The target is a bacterial FMN dependent NADH:quinone oxidoreductase.

Target sequence: MPTLLVVNSSAQLEERSLTRKLTALFSETFCERASDTRVIDRDLGRFPPDFVDHRFIEAAFTEPGQRDSRMTDALAQSDRLIDELECADIVVIGAPMYNYGMPAALKAWFDQVARIGRTFSFDLSRGDFPIEPLLSGKHLVVLSARGEFGFAPGGVREAQNALDPGIAACAHYLGASKASIDTIVVEYQEFKDHRHRASWEQASKATIELATRLASDFGSLQSGTTRSGVVEDRDGGRQDRKPVAGAAA

Starting minibinder: SSISPNQIFEIYGQQKNLADRNSPGFKLLRRLIIAAVLRDDGGEDPYFDLTDEEIALLEEIVS

Every structure and binding outcome here is a computed prediction, and nothing has been measured.

Q: Is F9T+F26T predicted to hurt binding?

A: Yes, badly, and the starting design remains the parent. In the binder's first helix, Phe9 lies against target Glu14, Glu15 and Lys21, while Phe26 in the second helix only grazes target Glu28. The variant has no reliable docked structure. Small, polar threonines probably cannot replace the rings' packing, but either replacement could be responsible.

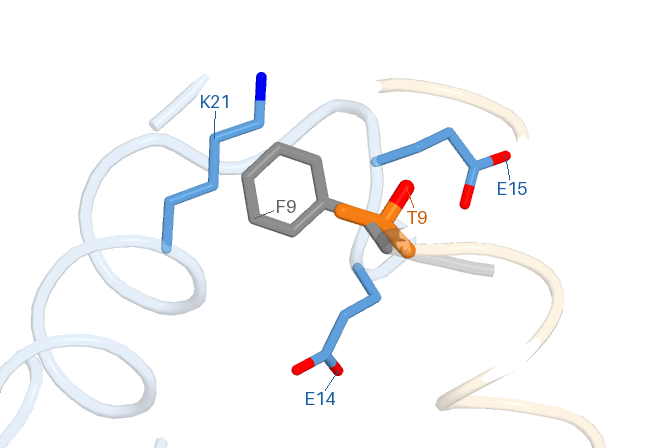
F9T, overlaid on the parent's pose near target Glu14, Glu15 and Lys21, with the old side chain gray, the new one orange and target residues blue. Dashes in these pictures mark polar contacts in a single prediction; a bond that most other predictions lack is treated as absent in the text.

Q: Is E10M+F26L predicted to be better, worse or a tie?

A: Much worse, so the parent stays. Met10 keeps the first helix against target Glu15 without Glu10's charge repulsion, but Leu26 has no lasting target contact. Binder Asn17 loses its hydrogen bond to target Asp41, while binder Asn22 gains one to the backbone of target Ser35. These shifts hardly explain so large a drop. Phe26 may matter more than its light contact suggests.

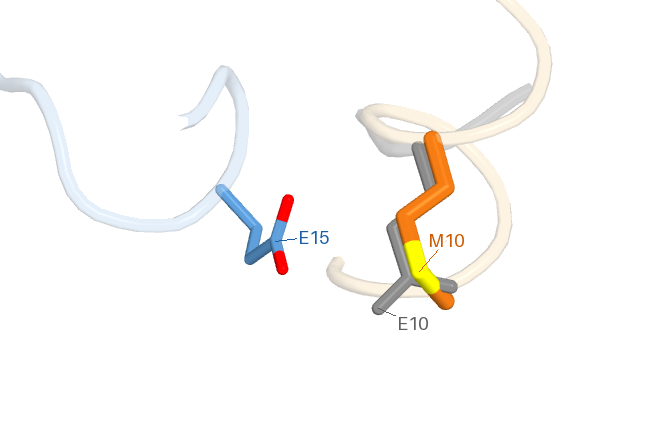
E10M beside target Glu15.

Q: Is the Y12F+R21F variant expected to hold the target more tightly?

A: Seemingly not; its grip loosens sharply and it is dropped. In the parent, Tyr12 of the first helix rests on target Glu14, Ala24 and Glu28 and hydrogen-bonds to Glu28. The binder's loop residue Arg21 forms a salt bridge with that same glutamate. Phenylalanine can make neither bond, which may be why the variant cannot be placed with confidence.

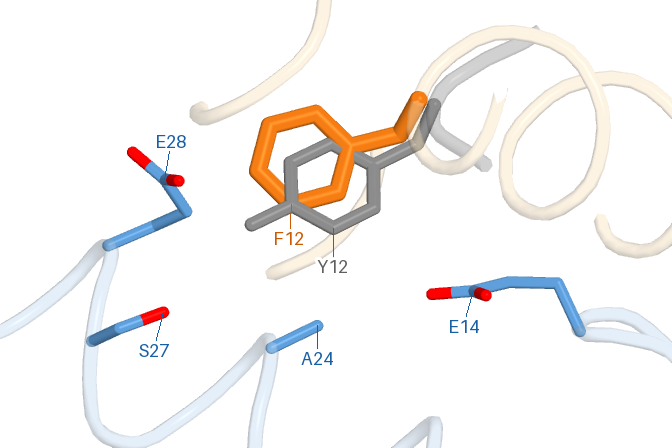
Y12F, overlaid on the parent's pose near target Glu14, Ala24, Ser27 and Glu28.

Q: Does Y12L+V37L compromise predicted binding?

A: Yes, severely, and the parent stands. No dependable pose emerges. Leu12 lacks the ring and hydroxyl that tyrosine offers target Glu28. In the second helix, Val37 nestles against target Lys21, Leu25 and Trp200, where the longer leucine may fit poorly. The two effects cannot be separated.

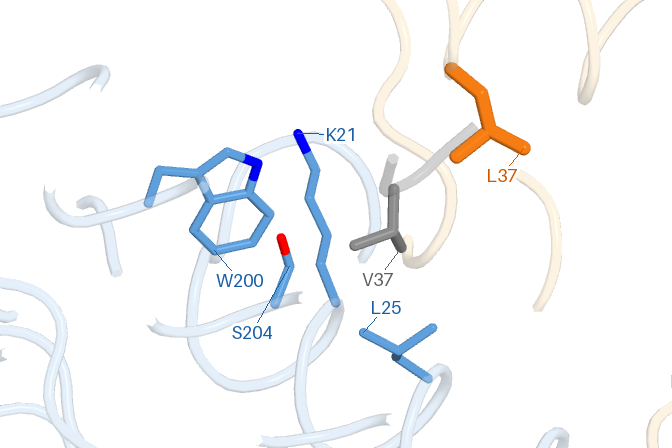
V37L, overlaid on the parent's pose near target Lys21, Leu25, Trp200 and Ser204.

Q: Does D41A+G42A improve predicted recognition of the target?

A: Yes, recognition improves, and this variant becomes the parent. At the end of the second helix, binder Asp41 only brushes target Arg197 and Gly42 makes no stable contact. Now Ala41 sits against target Trp200 and Glu201, and Ala42 just reaches Glu201. Binder Asp40 gains a hydrogen bond to Trp200, although Val37 loses its backbone bond there and Glu10 stops packing against target Glu15. Alanine favors helices and is uncharged, so the pair plausibly steadies this turn while removing an acid near Glu201.

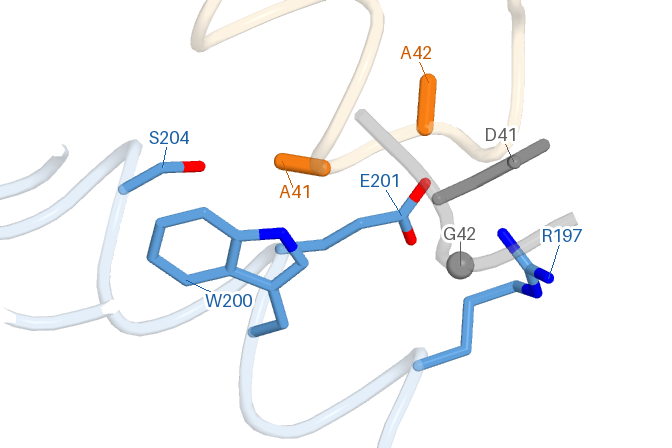
D41A+G42A near target Arg197, Trp200, Glu201 and Ser204.

Q: Is R21E+L38F expected to hurt binding?

A: Yes, it hurts, and neither replacement is kept. The binder's Arg21 pairs with target Glu28 and leans on target Val39, whereas Glu21 pairs with Arg241 in the target's tail. In the second helix, Phe38 keeps Leu38's contact with target Ile208 and adds target Lys205. The new contacts apparently do not make up for the changes, perhaps because an acid now sits near Glu28.

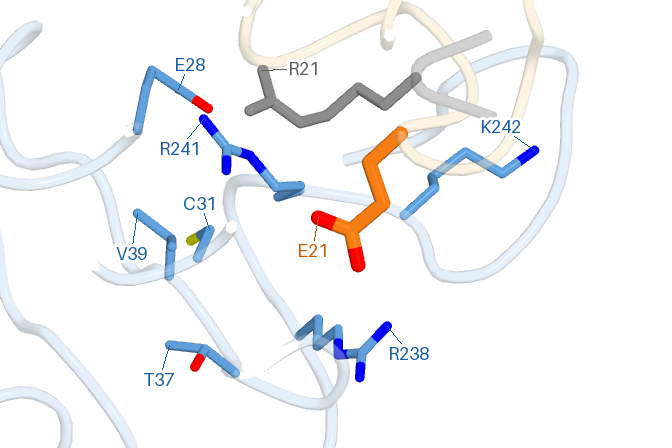
R21E with target Glu28, Val39 and Arg241.

Q: How does K16N+G43D fare in prediction: better, worse or a tie?

A: Far worse, leaving the parent in place. No trustworthy complex is modelled. Lys16, in the first helix, forms salt bridges with target Glu14 and Asp41 in the starting design, and asparagine is shorter and uncharged. The binder's Gly43 makes no regular target contact, but its loop may need glycine's flexibility.

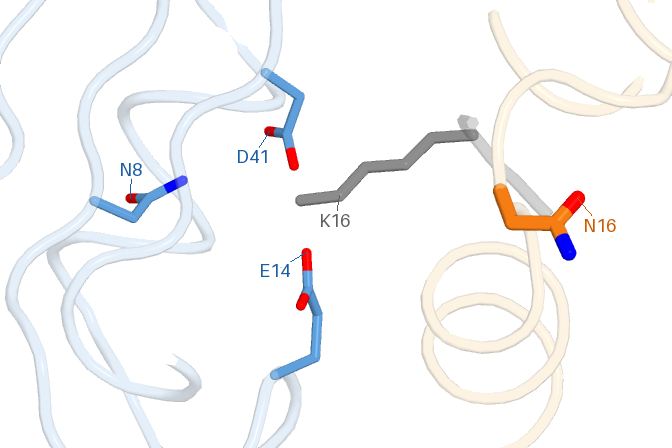
K16N, overlaid on the parent's pose near target Asn8, Glu14 and Asp41.

Q: Does the E10R+R39A variant hold on more tightly in the model?

A: Seemingly yes, and it becomes the parent. Glu10 places a negative charge near target Glu15, whereas Arg10 lies against that residue and forms a salt bridge. Binder position 39, in the second helix, stays clear of the target with either side chain. Binder Lys16 also gains packing with target Asp41, and binder Asp40 with target Lys21. Turning repulsion into attraction is the likeliest explanation, though R39A may contribute.

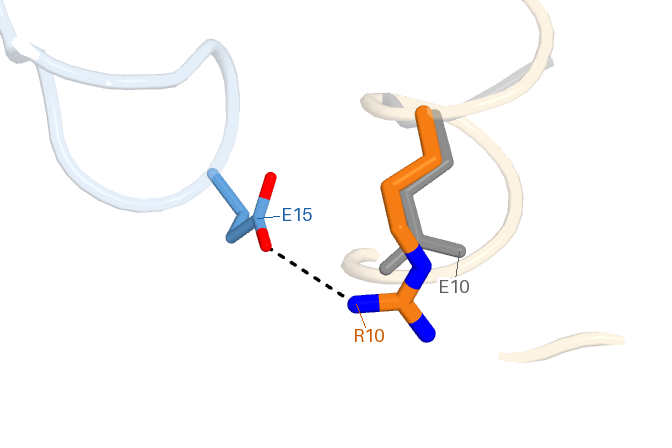
E10R beside target Glu15.

Q: Is predicted binding compromised by R30I+L38V?

A: Yes, heavily, so the parent is retained. From the second helix, Arg30 spans target Glu28, Cys31 and Glu32 and forms a salt bridge with Glu28. Ile30 merely rests on Glu28, and Val38 no longer reaches target Ile208. The binder adopts a different pose, possibly because two anchors are shortened at once.

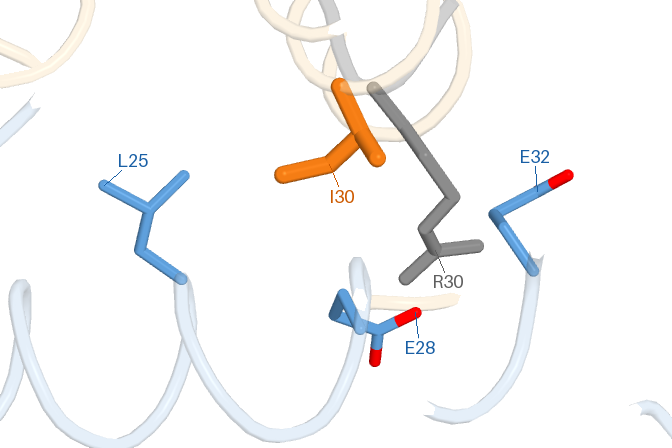
R30I near target Leu25, Glu28 and Glu32, with the old binder overlaid on the new pose.

Q: Is V37L+L38M predicted to improve recognition?

A: No, recognition worsens, and the parent stays. Leu37 keeps target Lys21 and Leu25 but trades Trp200 for Ala24, while Met38 still touches target Ile208. Binder Lys16, Ile34 and Asp40 lose their packing with target Asp41, Leu25 and Lys21, respectively. The longer side chains may nudge the helix out of its close fit.

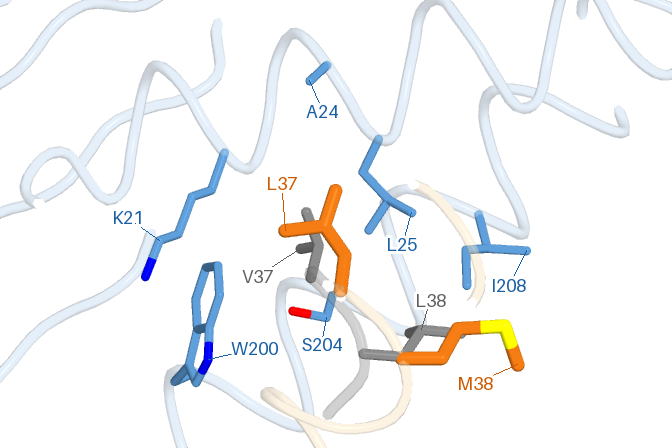
V37L+L38M among target Lys21, Ala24, Leu25, Trp200 and Ile208.

Q: Does K16R+R31N hurt binding in the model?

A: No, binding is essentially unchanged, and the parent is kept. Arg16 preserves lysine's salt bridge with target Asp41 and adds others with target Glu14 and Asp43, but remains near the like-charged target Arg20. Binder position 31, in the second helix, only skims target Glu32 either way. Extra salt bridges need not bring a net gain.

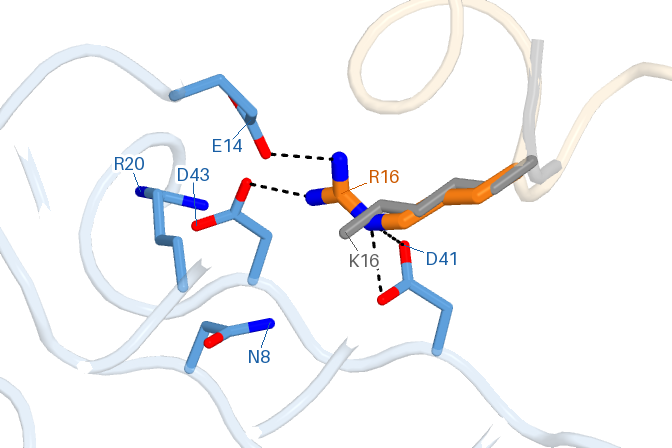
K16R among target Glu14, Arg20, Asp41 and Asp43.

Q: Is the forecast for R21K+I33A better, worse or a tie?

A: Worse, so it is set aside. Binder Lys21 keeps the positive charge but scarcely reaches target Glu28, losing arginine's salt bridge and its contact with target Val39. In the second helix, Ala33 gives up Ile33's packing against Glu28. Binder Lys16, Arg30 and Asp40 also lose some packing. Reach and shape seem to matter here as well as charge.

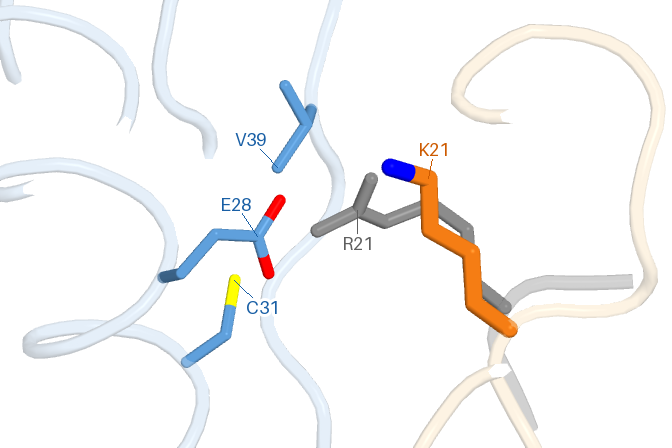
R21K near target Glu28, Cys31 and Val39.

Q: Is the R10N+V37K variant predicted to grip more tightly?

A: Seemingly not; its grip is much looser, and the parent remains. Asn10 gives up the salt bridge with target Glu15. Lys37 loses target Trp200 and brings a positive charge beside target Lys21 and the nonpolar Leu25. Binder Phe9 slips off target Glu14 and Glu15, and binder Ile34 off Leu25, suggesting that both helices are unsettled.

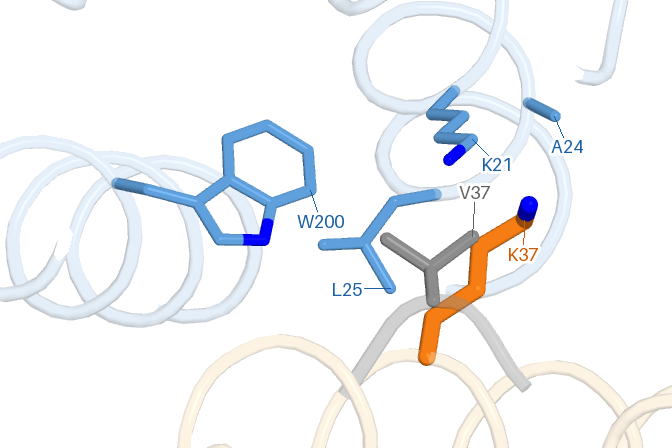
V37K among target Lys21, Ala24, Leu25 and Trp200.

Q: Is K16M+L38H expected to compromise binding?

A: Yes, binding is compromised, and the variant is not carried forward. Met16 touches target Val6 and Asp41 and escapes the repulsion from target Arg20, but cannot form a salt bridge. The more polar His38 loses target Ile208, and binder Arg30 loses target Cys31. Both the lost charge pair and the lost nonpolar contact could contribute.

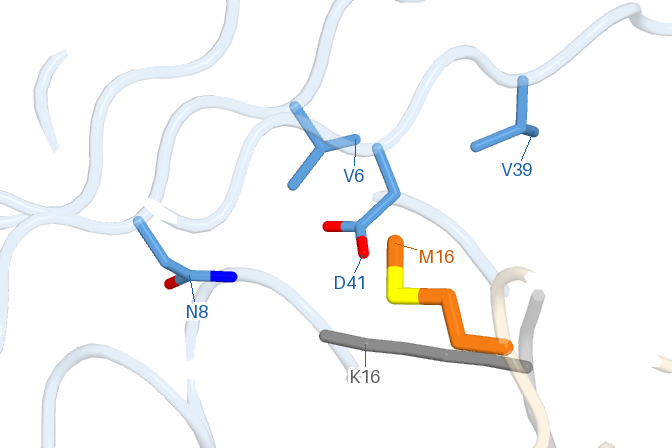
K16M near target Val6, Asn8, Val39 and Asp41.

Q: Does V37Y+D40W confer better recognition in the prediction?

A: No, recognition worsens greatly, and the parent holds. Tyr37 touches the same target residues as valine. At binder position 40, however, tryptophan only grazes target Trp200 and Glu201, forfeiting Asp40's salt bridge with target Lys21 and hydrogen bond to Trp200. Binder Ile34 shifts from target Leu25 to Glu32, and binder Arg10 and Ala41 lose packing. Two bulky rings probably crowd this stretch of helix.

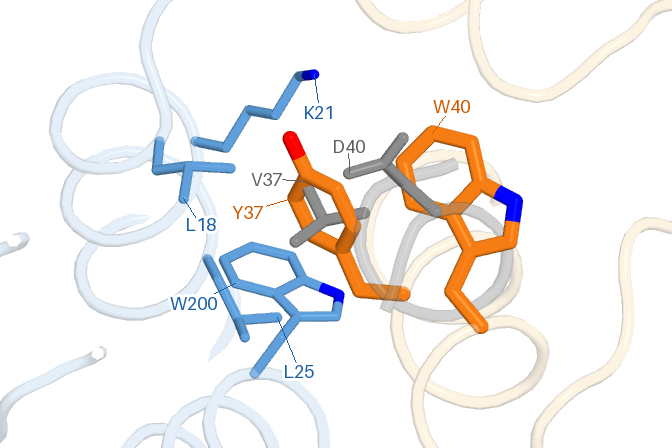
V37Y+D40W among target Leu18, Lys21, Leu25 and Trp200.

Q: Which design is best overall?

A: The one carrying E10R+R39A+D41A+G42A, which is predicted to bind better than the start, with a confidently modelled interface.

Final sequence: SSISPNQIFRIYGQQKNLADRNSPGFKLLRRLIIAAVLADAAGEDPYFDLTDEEIALLEEIVS

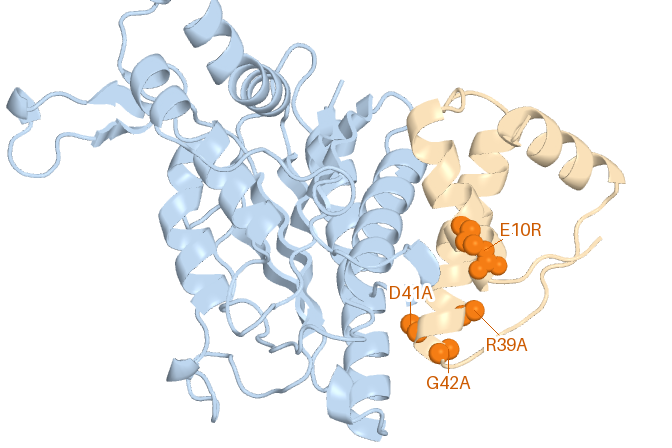
The final complex, with the target pale blue, the binder pale orange and side chains that differ from the start as orange spheres.

Q: What does this target want from a binder?

A: The predictions favor positive and hydrogen-bonding side chains facing its acids. Binder Arg10 meets target Glu15, lysine or arginine at position 16 joins binder Asn17 at target Asp41, and binder Tyr12, Arg21 and Arg30 converge on target Glu28. They also favor keeping the binder's Phe9 and Phe26 rings.

Along the second helix, the preference is for closely fitting nonpolar residues: binder Ile33 at target Glu28, Ile34 and Val37 at target Leu25, Leu38 at target Ile208, and Val37 and Ala41 at target Trp200. Binder Asp40 supplies the acid for target Lys21, and helix-friendly alanines suit the final turn.

The models argue against stripping Glu28 of its partners, neutralizing binder position 16, adding bulk or charge at 37, and replacing Leu38 or Asp40. Because every variant changes two residues, these preferences for single positions remain inferences.